# Comparing substitutions in a minibinder for a GNAT family acetyltransferase

The target is a GNAT family acetyltransferase from Bacillota.

Target sequence: MIDLTGCIAMPLLKKSTFTGSYQGMRYLMKKEKFPHEEGGEEEDCIRAVVWPEPFSFPATPDEQKESKDFPFCQDGLDEAVRWLNEIHEKEFKKA

Starting binder sequence: QLFNGPFYVLVTFIDKDGEIRELGIEPDSKDPKEALRLVRLQARLFANVLRKKGYKGPAYMEYMMNGKETEKPFDIRDPTFSFN

Predicted starting complex, target first:
Amino acid sequence: MIDLTGCIAMPLLKKSTFTGSYQGMRYLMKKEKFPHEEGGEEEDCIRAVVWPEPFSFPATPDEQKESKDFPFCQDGLDEAVRWLNEIHEKEFKKA
Amino acid sequence: QLFNGPFYVLVTFIDKDGEIRELGIEPDSKDPKEALRLVRLQARLFANVLRKKGYKGPAYMEYMMNGKETEKPFDIRDPTFSFN
């Protein structure tokens, strides 16, 4: 399973795209602007994206990418990693 | 290849289950000084984490700095390695 404990610091994720691979799945996490709800300000989020090996993010067709947004905080990062493992189990693990 | 930009760090290692893993970071900044700073910080973090976790297989770091690749990936477990 994917364990990123100690590998990602929120200050670094604020300014960088983190990426990795695990058993046929590639993934990235980056800061994005979450569209505010009616009348609110835009907020930062963590956007996690997964796609199949072997290609890089820009070389992979968008229809092969799946994404989800999480709060831009440590709890949100922990949720994003759990989601990566859930998607890997559901869609990338060989039966 | 996970990255196409002029600055990144990429670590390749064998995890405790025997699987090949890749971890990397590419700075969002277009300022070379800021991008270089982030690459160095992340490289130290990856090296420290993998050493503390006690991975027994090879772990190699490759990095790109201002369009110039390192001569070759180096073993992240090498105790004489200094990334300043």
């Amino acid at each position: 399973m994917i364990d990123l404990t100690g590998c990602i610091a929120m200050p670094l994720l604020k300014k960088s795209t983190f990426t990795g691979s695990y058993q046929g799945m590639r993934y990235l996490m980056k800061k994005e602007k979450f569209p505010h709800e009616e009348g609110g300000e835009e907020e930062d989020c963590i956007r996690a994206v997964v796609w199949p090996e072997p290609f890089s993010f820009p070389a992979t067709p968008d229809e092969q990418k799946e994404s989800k947004d999480f709060p831009f905080c440590q709890d949100g990062l922990d949720e994003a990693v759990r989601w990566l493992n859930e998607i890997h189990e559901k869609e990338f693990k060989k039966a | 290849q996970l990255f196409n930009g002029p600055f990144y760090v990429l670590v390749t290692f064998i995890d405790k289950d025997g699987e090949i893993r890749e971890l990397g970071i590419e700075p969002d900044s277009k300022d070379p000084k800021e991008a270089l700073r982030l690459v160095r910080l992340q490289a130290r973090l990856f090296a420290n984490v993998l050493r503390k976790k006690g991975y027994k297989g090879p772990a190699y770091m490759e990095y790109m700095m201002n369009g110039k690749e390192t001569e070759k990936p180096f073993d992240i477990r090498d105790p004489t390695f200094s990334f300043n």

All structures and binding effects here are computed rather than measured, so they may be mistaken.

## N4S

The starting binder is the first template. Its N4, in a loop that only grazes target P58, becomes serine. In this model, N4S appears to leave the binder no better or worse at binding the target. The shorter S4 has no lasting target contact, which suggests the brush with P58 is worth little. The template keeps N4.

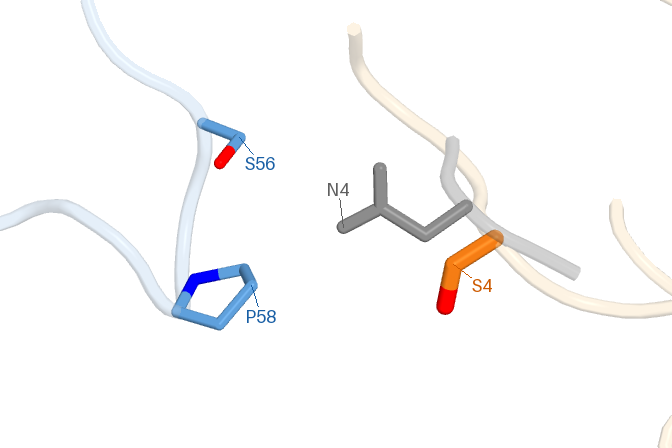
Binder N4S near target S56 and P58, with the old side chain gray, the new one orange and target residues blue. Throughout, dashed lines are the polar contacts of just the one model drawn; the text counts only contacts that most of the models share.

## E26S and L41I

Binder E26, on strand 2, pairs its backbone with target T17, while L41, on binder helix 1, rests against target L12. Computed binding is essentially unaltered with E26S and L41I together. S26 keeps the hydrogen bond and I41 still meets L12, probably because backbone pairing needs no glutamate and isoleucine offers similar hydrophobic bulk to leucine. Neither is carried forward.

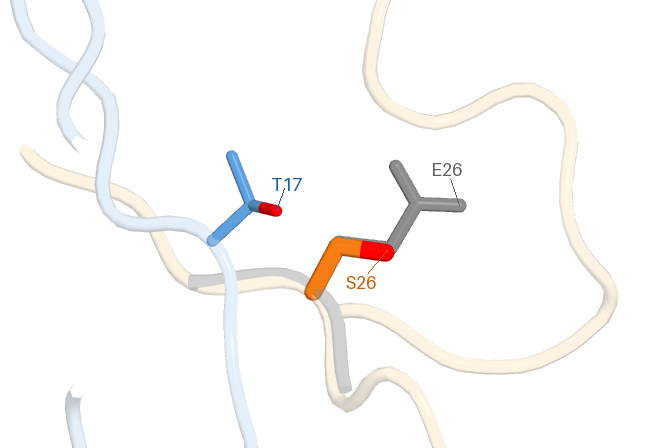
Binder E26S beside target T17.

## Q1E

This substitution puts an acidic side chain at binder Q1, which lightly contacts target R26 and S56. The Q1E variant, modelled in complex with the target, is seemingly no different as a binder. E1 only skims S56 and forms no salt bridge with R26, so the charge apparently finds no partner. Q1 stays.

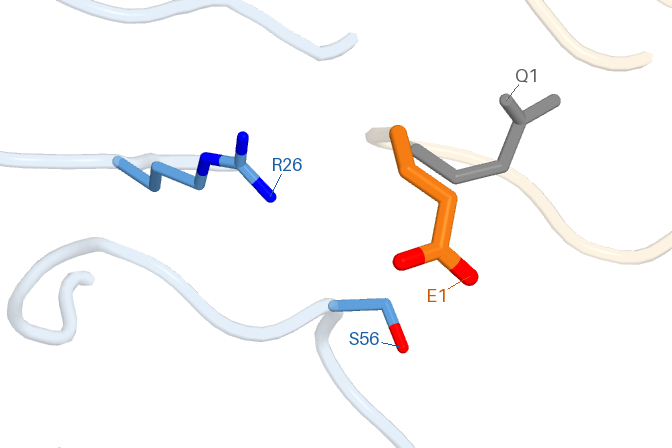
Binder Q1E with target R26 and S56.

## P27E and D28Y

Binder P27 ends strand 2, just within reach of target K15 and S16. The next binder residue, D28, lies against both, pairs its backbone with K15, and hydrogen bonds to the S16 backbone and to target T17. In this model, P27E with D28Y appears to leave the binder far worse at binding the target.

The binder can no longer be placed reliably, so there are no new contacts to interpret. Losing proline's rigidity, crowding the loop with a tyrosine ring, or both might disrupt this end of the strand pairing. The effects cannot be separated, and both substitutions are dropped.

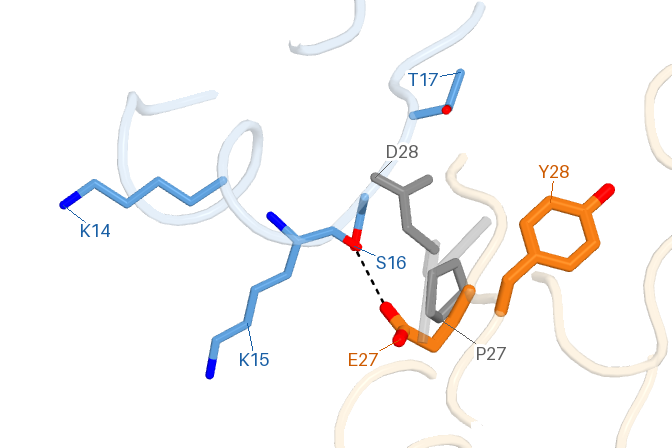
Binder P27E and D28Y with target K14, K15, S16 and T17.

## L23V and D28T

Here binder D28, with its contacts to target K15 through T17, becomes threonine, and binder L23, which leans on target F18, becomes valine. The computed result for the pair is about the same binding. V23 still reaches F18. T28 gives up the hydrogen bonds to S16 and T17, but keeps the packing and backbone pairing and adds a hydrogen bond to the K15 backbone. A small polar residue seems able to stand in for aspartate. The template is unchanged.

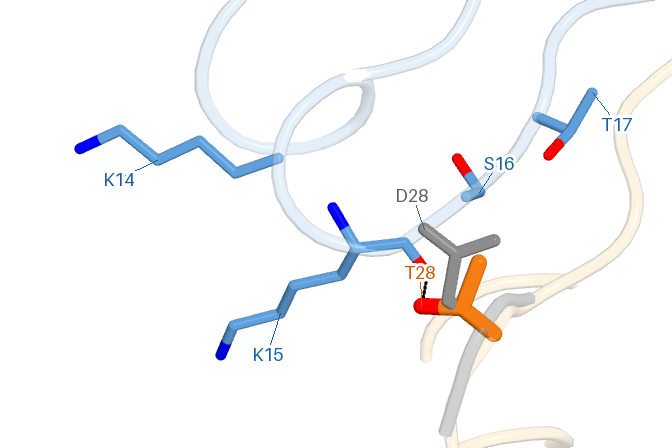
Binder D28T alongside target K14, K15, S16 and T17.

## Q1Y

Binder Q1, loosely associated with target R26 and S56, now becomes tyrosine. Modelled with the target, the Q1Y variant seems to bind much like the template. The ring makes the same glancing contacts, perhaps because the chain end is too exposed to bury it. It is not kept.

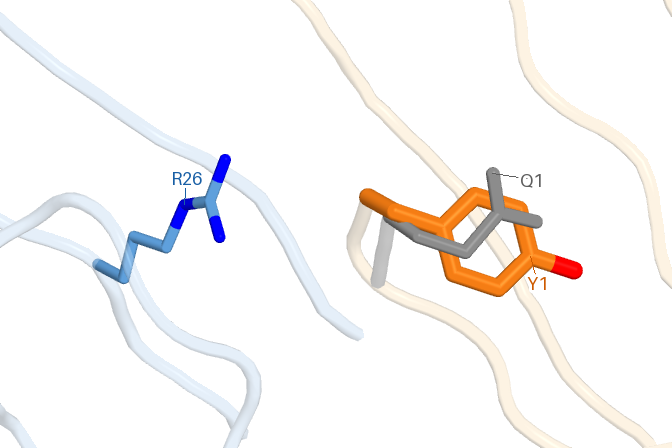
Binder Q1Y near target R26.

## E34L

E34, on binder helix 1, forms a salt bridge with target K15 and is replaced by leucine. In this model, E34L appears neither to help nor to harm binding. L34 makes no persistent target contact, but binder R37 also stops sitting close to the like-charged K15. Losing an attraction and a repulsion together may roughly cancel. The template retains E34.

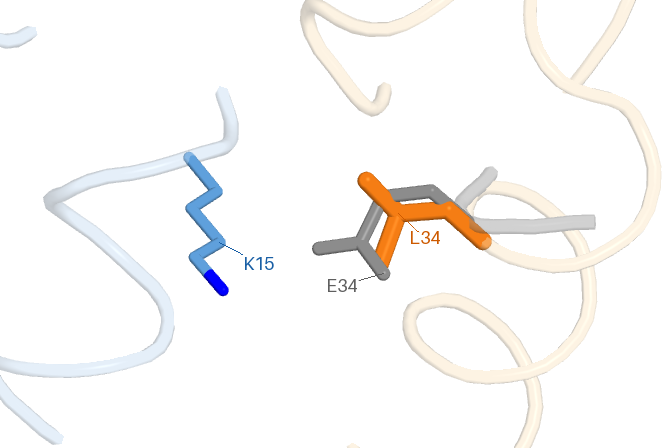
Binder E34L with target K15.

## V49S

Binder V49, further along helix 1, sits against G6 and C7 in a target loop. For V49S, the computation gives tighter binding to the target, and this design becomes the template.

S49 keeps both contacts, and binder K53, a helical turn away, gains a hydrogen bond to the backbone of target T5. Glycine leaves a loop's polar backbone exposed, so a small hydroxyl side chain may suit this surface better than branched, hydrophobic valine, letting the helix settle where K53 can reach.

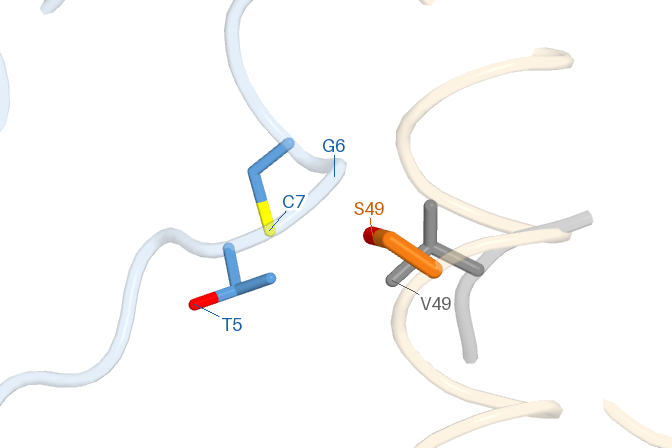
Binder V49S beside target T5, G6 and C7.

## E22L

Binder E22, on strand 2, hydrogen bonds through its backbone to target S21 and forms a salt bridge with target R26. The E22L variant, modelled in the complex, is seemingly no stronger or weaker. Leucine loses the salt bridge and preserves the backbone bonds. Exposed charge pairs often gain little over contact with water, which may apply here. E22 stays.

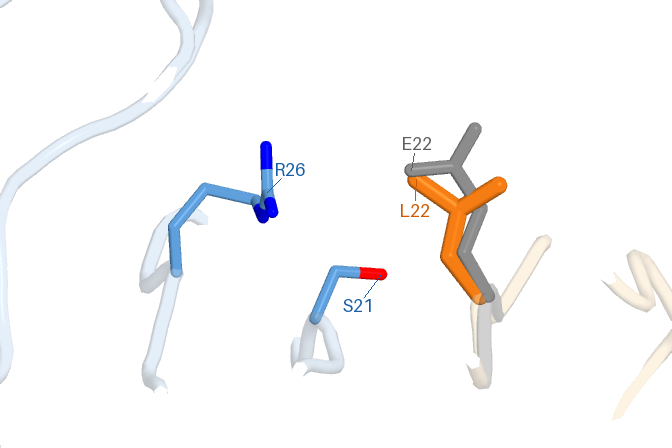
Binder E22L with target S21 and R26.

## D17E

This design lengthens binder D17, a loop residue at the fringe of target Q23, to glutamate. In this model, D17E appears to make no difference to binding. E17 brushes target Y22 as well as Q23, but the added reach seems to produce nothing firm. The template keeps aspartate.

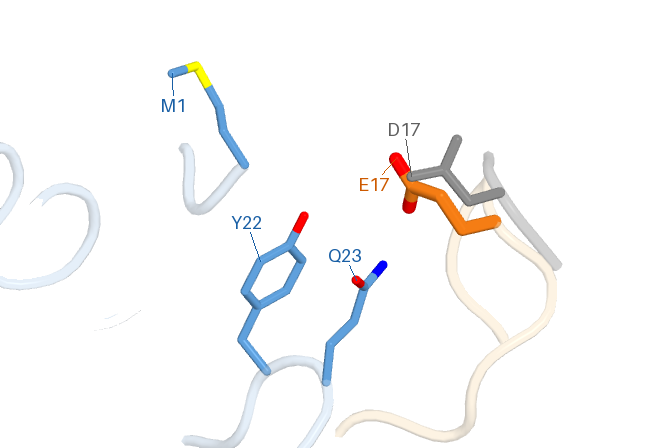
Binder D17E near target M1, Y22 and Q23.

## I25M

I25, on binder strand 2, rests against target S16 and becomes methionine. Binding is computed to be tighter with I25M, which joins V49S in the template.

M25 still contacts S16, and some distance away binder D17 gains a hydrogen bond to target Q23. The flexible, unbranched side chain may let the paired strands fit together more comfortably, although the local contacts alone do not explain the gain.

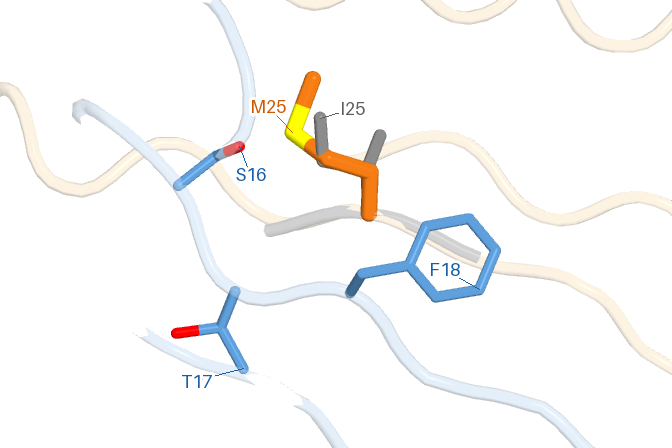
Binder I25M alongside target S16, T17 and F18.

## E19Q and F46P

Binder E19, on strand 2, lies against target Q23, and F46, within binder helix 1, contacts target C7 and F18. The variant carrying E19Q and F46P, modelled with the target, is seemingly a weaker binder and is set aside.

Q19 still meets Q23, but P46 only skims target G6 and C7. Binder L23 shifts from F18 to target L4 and C7, binder D17 loses its bond to Q23, and binder E22 trades its salt bridge with target R26 for a hydrogen bond to target S21. Proline plausibly costs both aromatic packing and helix stability, though a contribution from E19Q cannot be excluded.

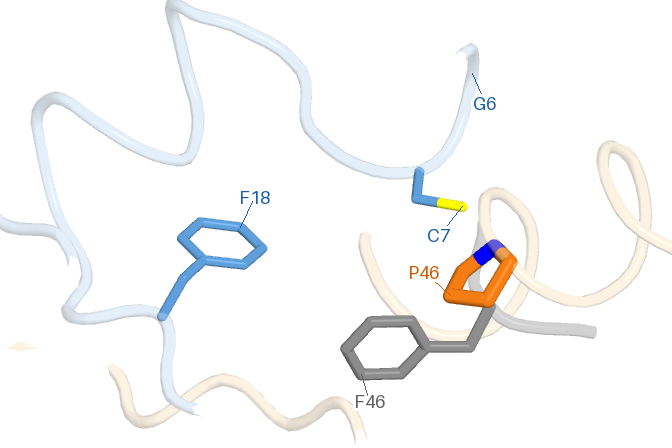
Binder F46P with target G6, C7 and F18.

## F3E

In the current template, binder F3 makes only faint contact with target T19 from the N-terminal loop. In this model, F3E appears to leave binding about where it was. E3 lies against target S56 instead, so one peripheral contact probably substitutes for another. F3 is retained.

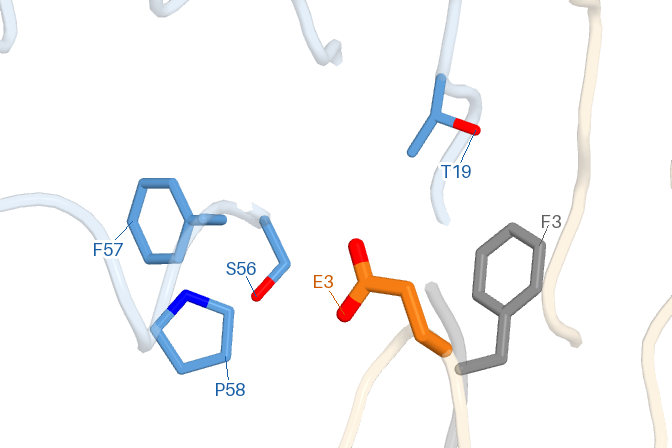
Binder F3E near target T19, S56, F57 and P58.

## S29Y

Binder S29, in the loop after strand 2, just reaches target K15. Computed binding for S29Y is effectively unchanged. Y29 finds no stable partner on the target, although binder L38 picks up a contact with target L12. The ring probably stays outside the interface, and it is not carried forward.

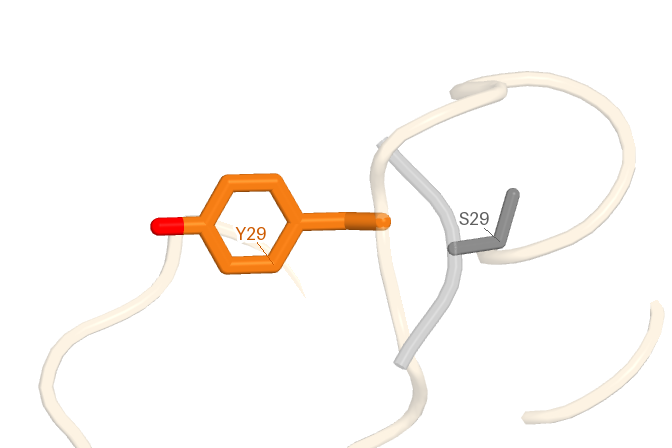
Binder S29Y, with no target residue close enough to be drawn.

## E22M

Binder E22, with its backbone bonds to target S21 and salt bridge to target R26, now becomes methionine. The modelled E22M variant seems to bind no differently from the template. M22 keeps the backbone bonds and replaces the salt bridge with packing against target G20, S21 and R26. Together with E22L, this suggests the backbone matters more here than the side chain. E22 again stays.

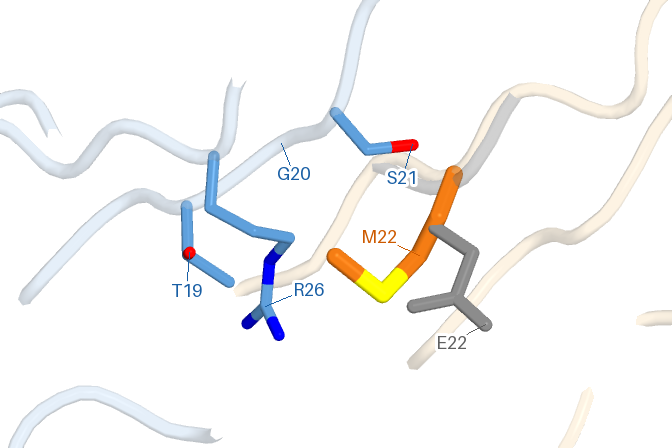
Binder E22M beside target T19, G20, S21 and R26.

## K53Q

Binder K53, on helix 1, lies against target D3, forms a salt bridge with it and hydrogen bonds to the backbone of target T5. In this model, K53Q appears to leave the binder about equally good at binding.

Q53 hydrogen bonds to the backbones of D3 and T5, and binder S49 gains a bond to the T5 backbone. Binder R21 also switches its hydrogen bond from the backbone of target M1 to that of target S21. The added neutral bonds may compensate for the lost charge pair. The template keeps K53.

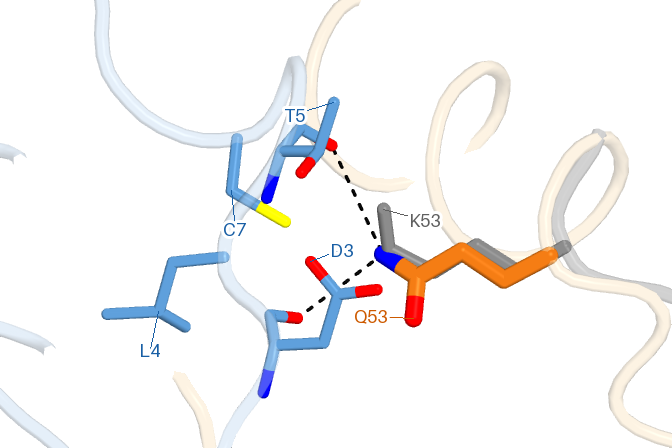
Binder K53Q with target D3, L4, T5 and C7.

## L2N and Y60I

Binder L2, in the N-terminal loop, only grazes target R26 in this template, while Y60, on binder strand 3, has no consistent target contact. Computed for L2N with Y60I: far tighter binding to the target. Both enter the template.

N2 nestles against target T19 and S56 and hydrogen bonds to the backbone of target F57, which a leucine side chain cannot do. I60 remains off the interface. Elsewhere, binder F3 gains contact with target T17, binder D15 bonds to target Q23, and binder R21 moves its bond from the backbone of target M1 to that of S21. Binder E22 loses its salt bridge to target R26, and binder L23 leaves target F18.

Anchoring the loop through asparagine is a plausible explanation, but I60 could act through the binder's fold, and no design separates the two.

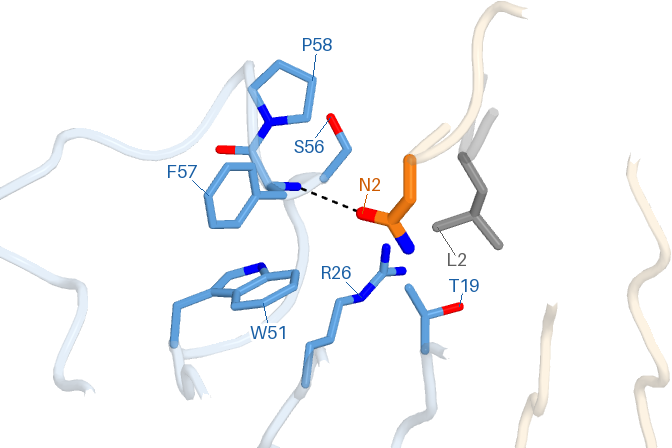
Binder L2N among target T19, R26, W51, S56, F57 and P58.

## R21G

Binder R21, on strand 2, hydrogen bonds to the backbone of target S21 and lies along target Y22. The R21G variant, modelled in complex with the target, seemingly binds more weakly. G21 retains only a slight contact with S21. The likely cost is the missing side chain's packing and hydrogen bond, perhaps compounded by glycine loosening the strand. R21 stays.

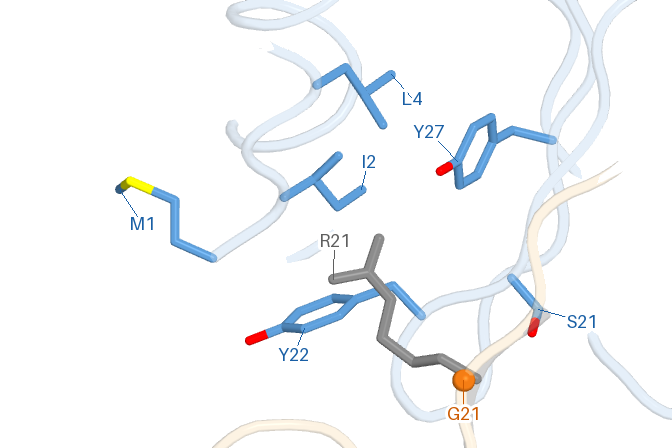
Binder R21G with target M1, I2, L4, S21, Y22 and Y27.

## The best design and what the predictions favor

The best design overall carries L2N, I25M, V49S and Y60I. It is predicted to bind far better than the starting binder, and its interface is modelled with confidence.

Final binder sequence: QNFNGPFYVLVTFIDKDGEIRELGMEPDSKDPKEALRLVRLQARLFANSLRKKGYKGPAIMEYMMNGKETEKPFDIRDPTFSFN

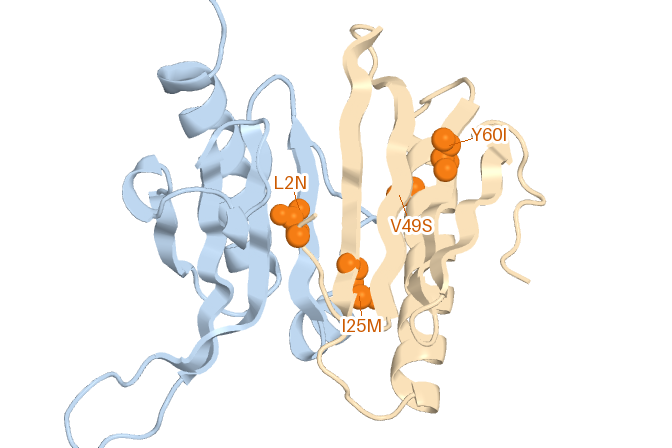
The whole final complex, with the target pale blue, the binder pale orange and side chains that differ from the start as orange spheres.

The predictions favor a binder that pairs a strand with the target's own, joining the backbones of binder E22, G24, E26 and D28 to target S21, T19, T17 and K15, respectively. Side chains at binder positions 22 and 26 seem fairly free to vary. Position 21 prefers arginine's reach and hydrogen bonding to glycine, 25 prefers flexible methionine to isoleucine, and 28 accommodates small polar aspartate or threonine.

On binder helix 1, the favored arrangement has an aliphatic residue at 41 against target L12, phenylalanine at 46 against target C7, small polar serine at 49, and a long hydrogen bond donor, lysine or glutamine, at 53 for target D3 and T5. Asparagine at binder position 2, reaching the backbone of target F57, is favored in combination with isoleucine at 60.

The predictions argue against glycine at binder position 21 and, with less certainty because they come from paired substitutions, against proline at 46 or replacing P27 while putting a bulky ring at 28. Individual salt bridges from binder positions 22, 34 and 53 appear replaceable, so close fit and hydrogen bonds to the target's backbone look like better priorities than added charge.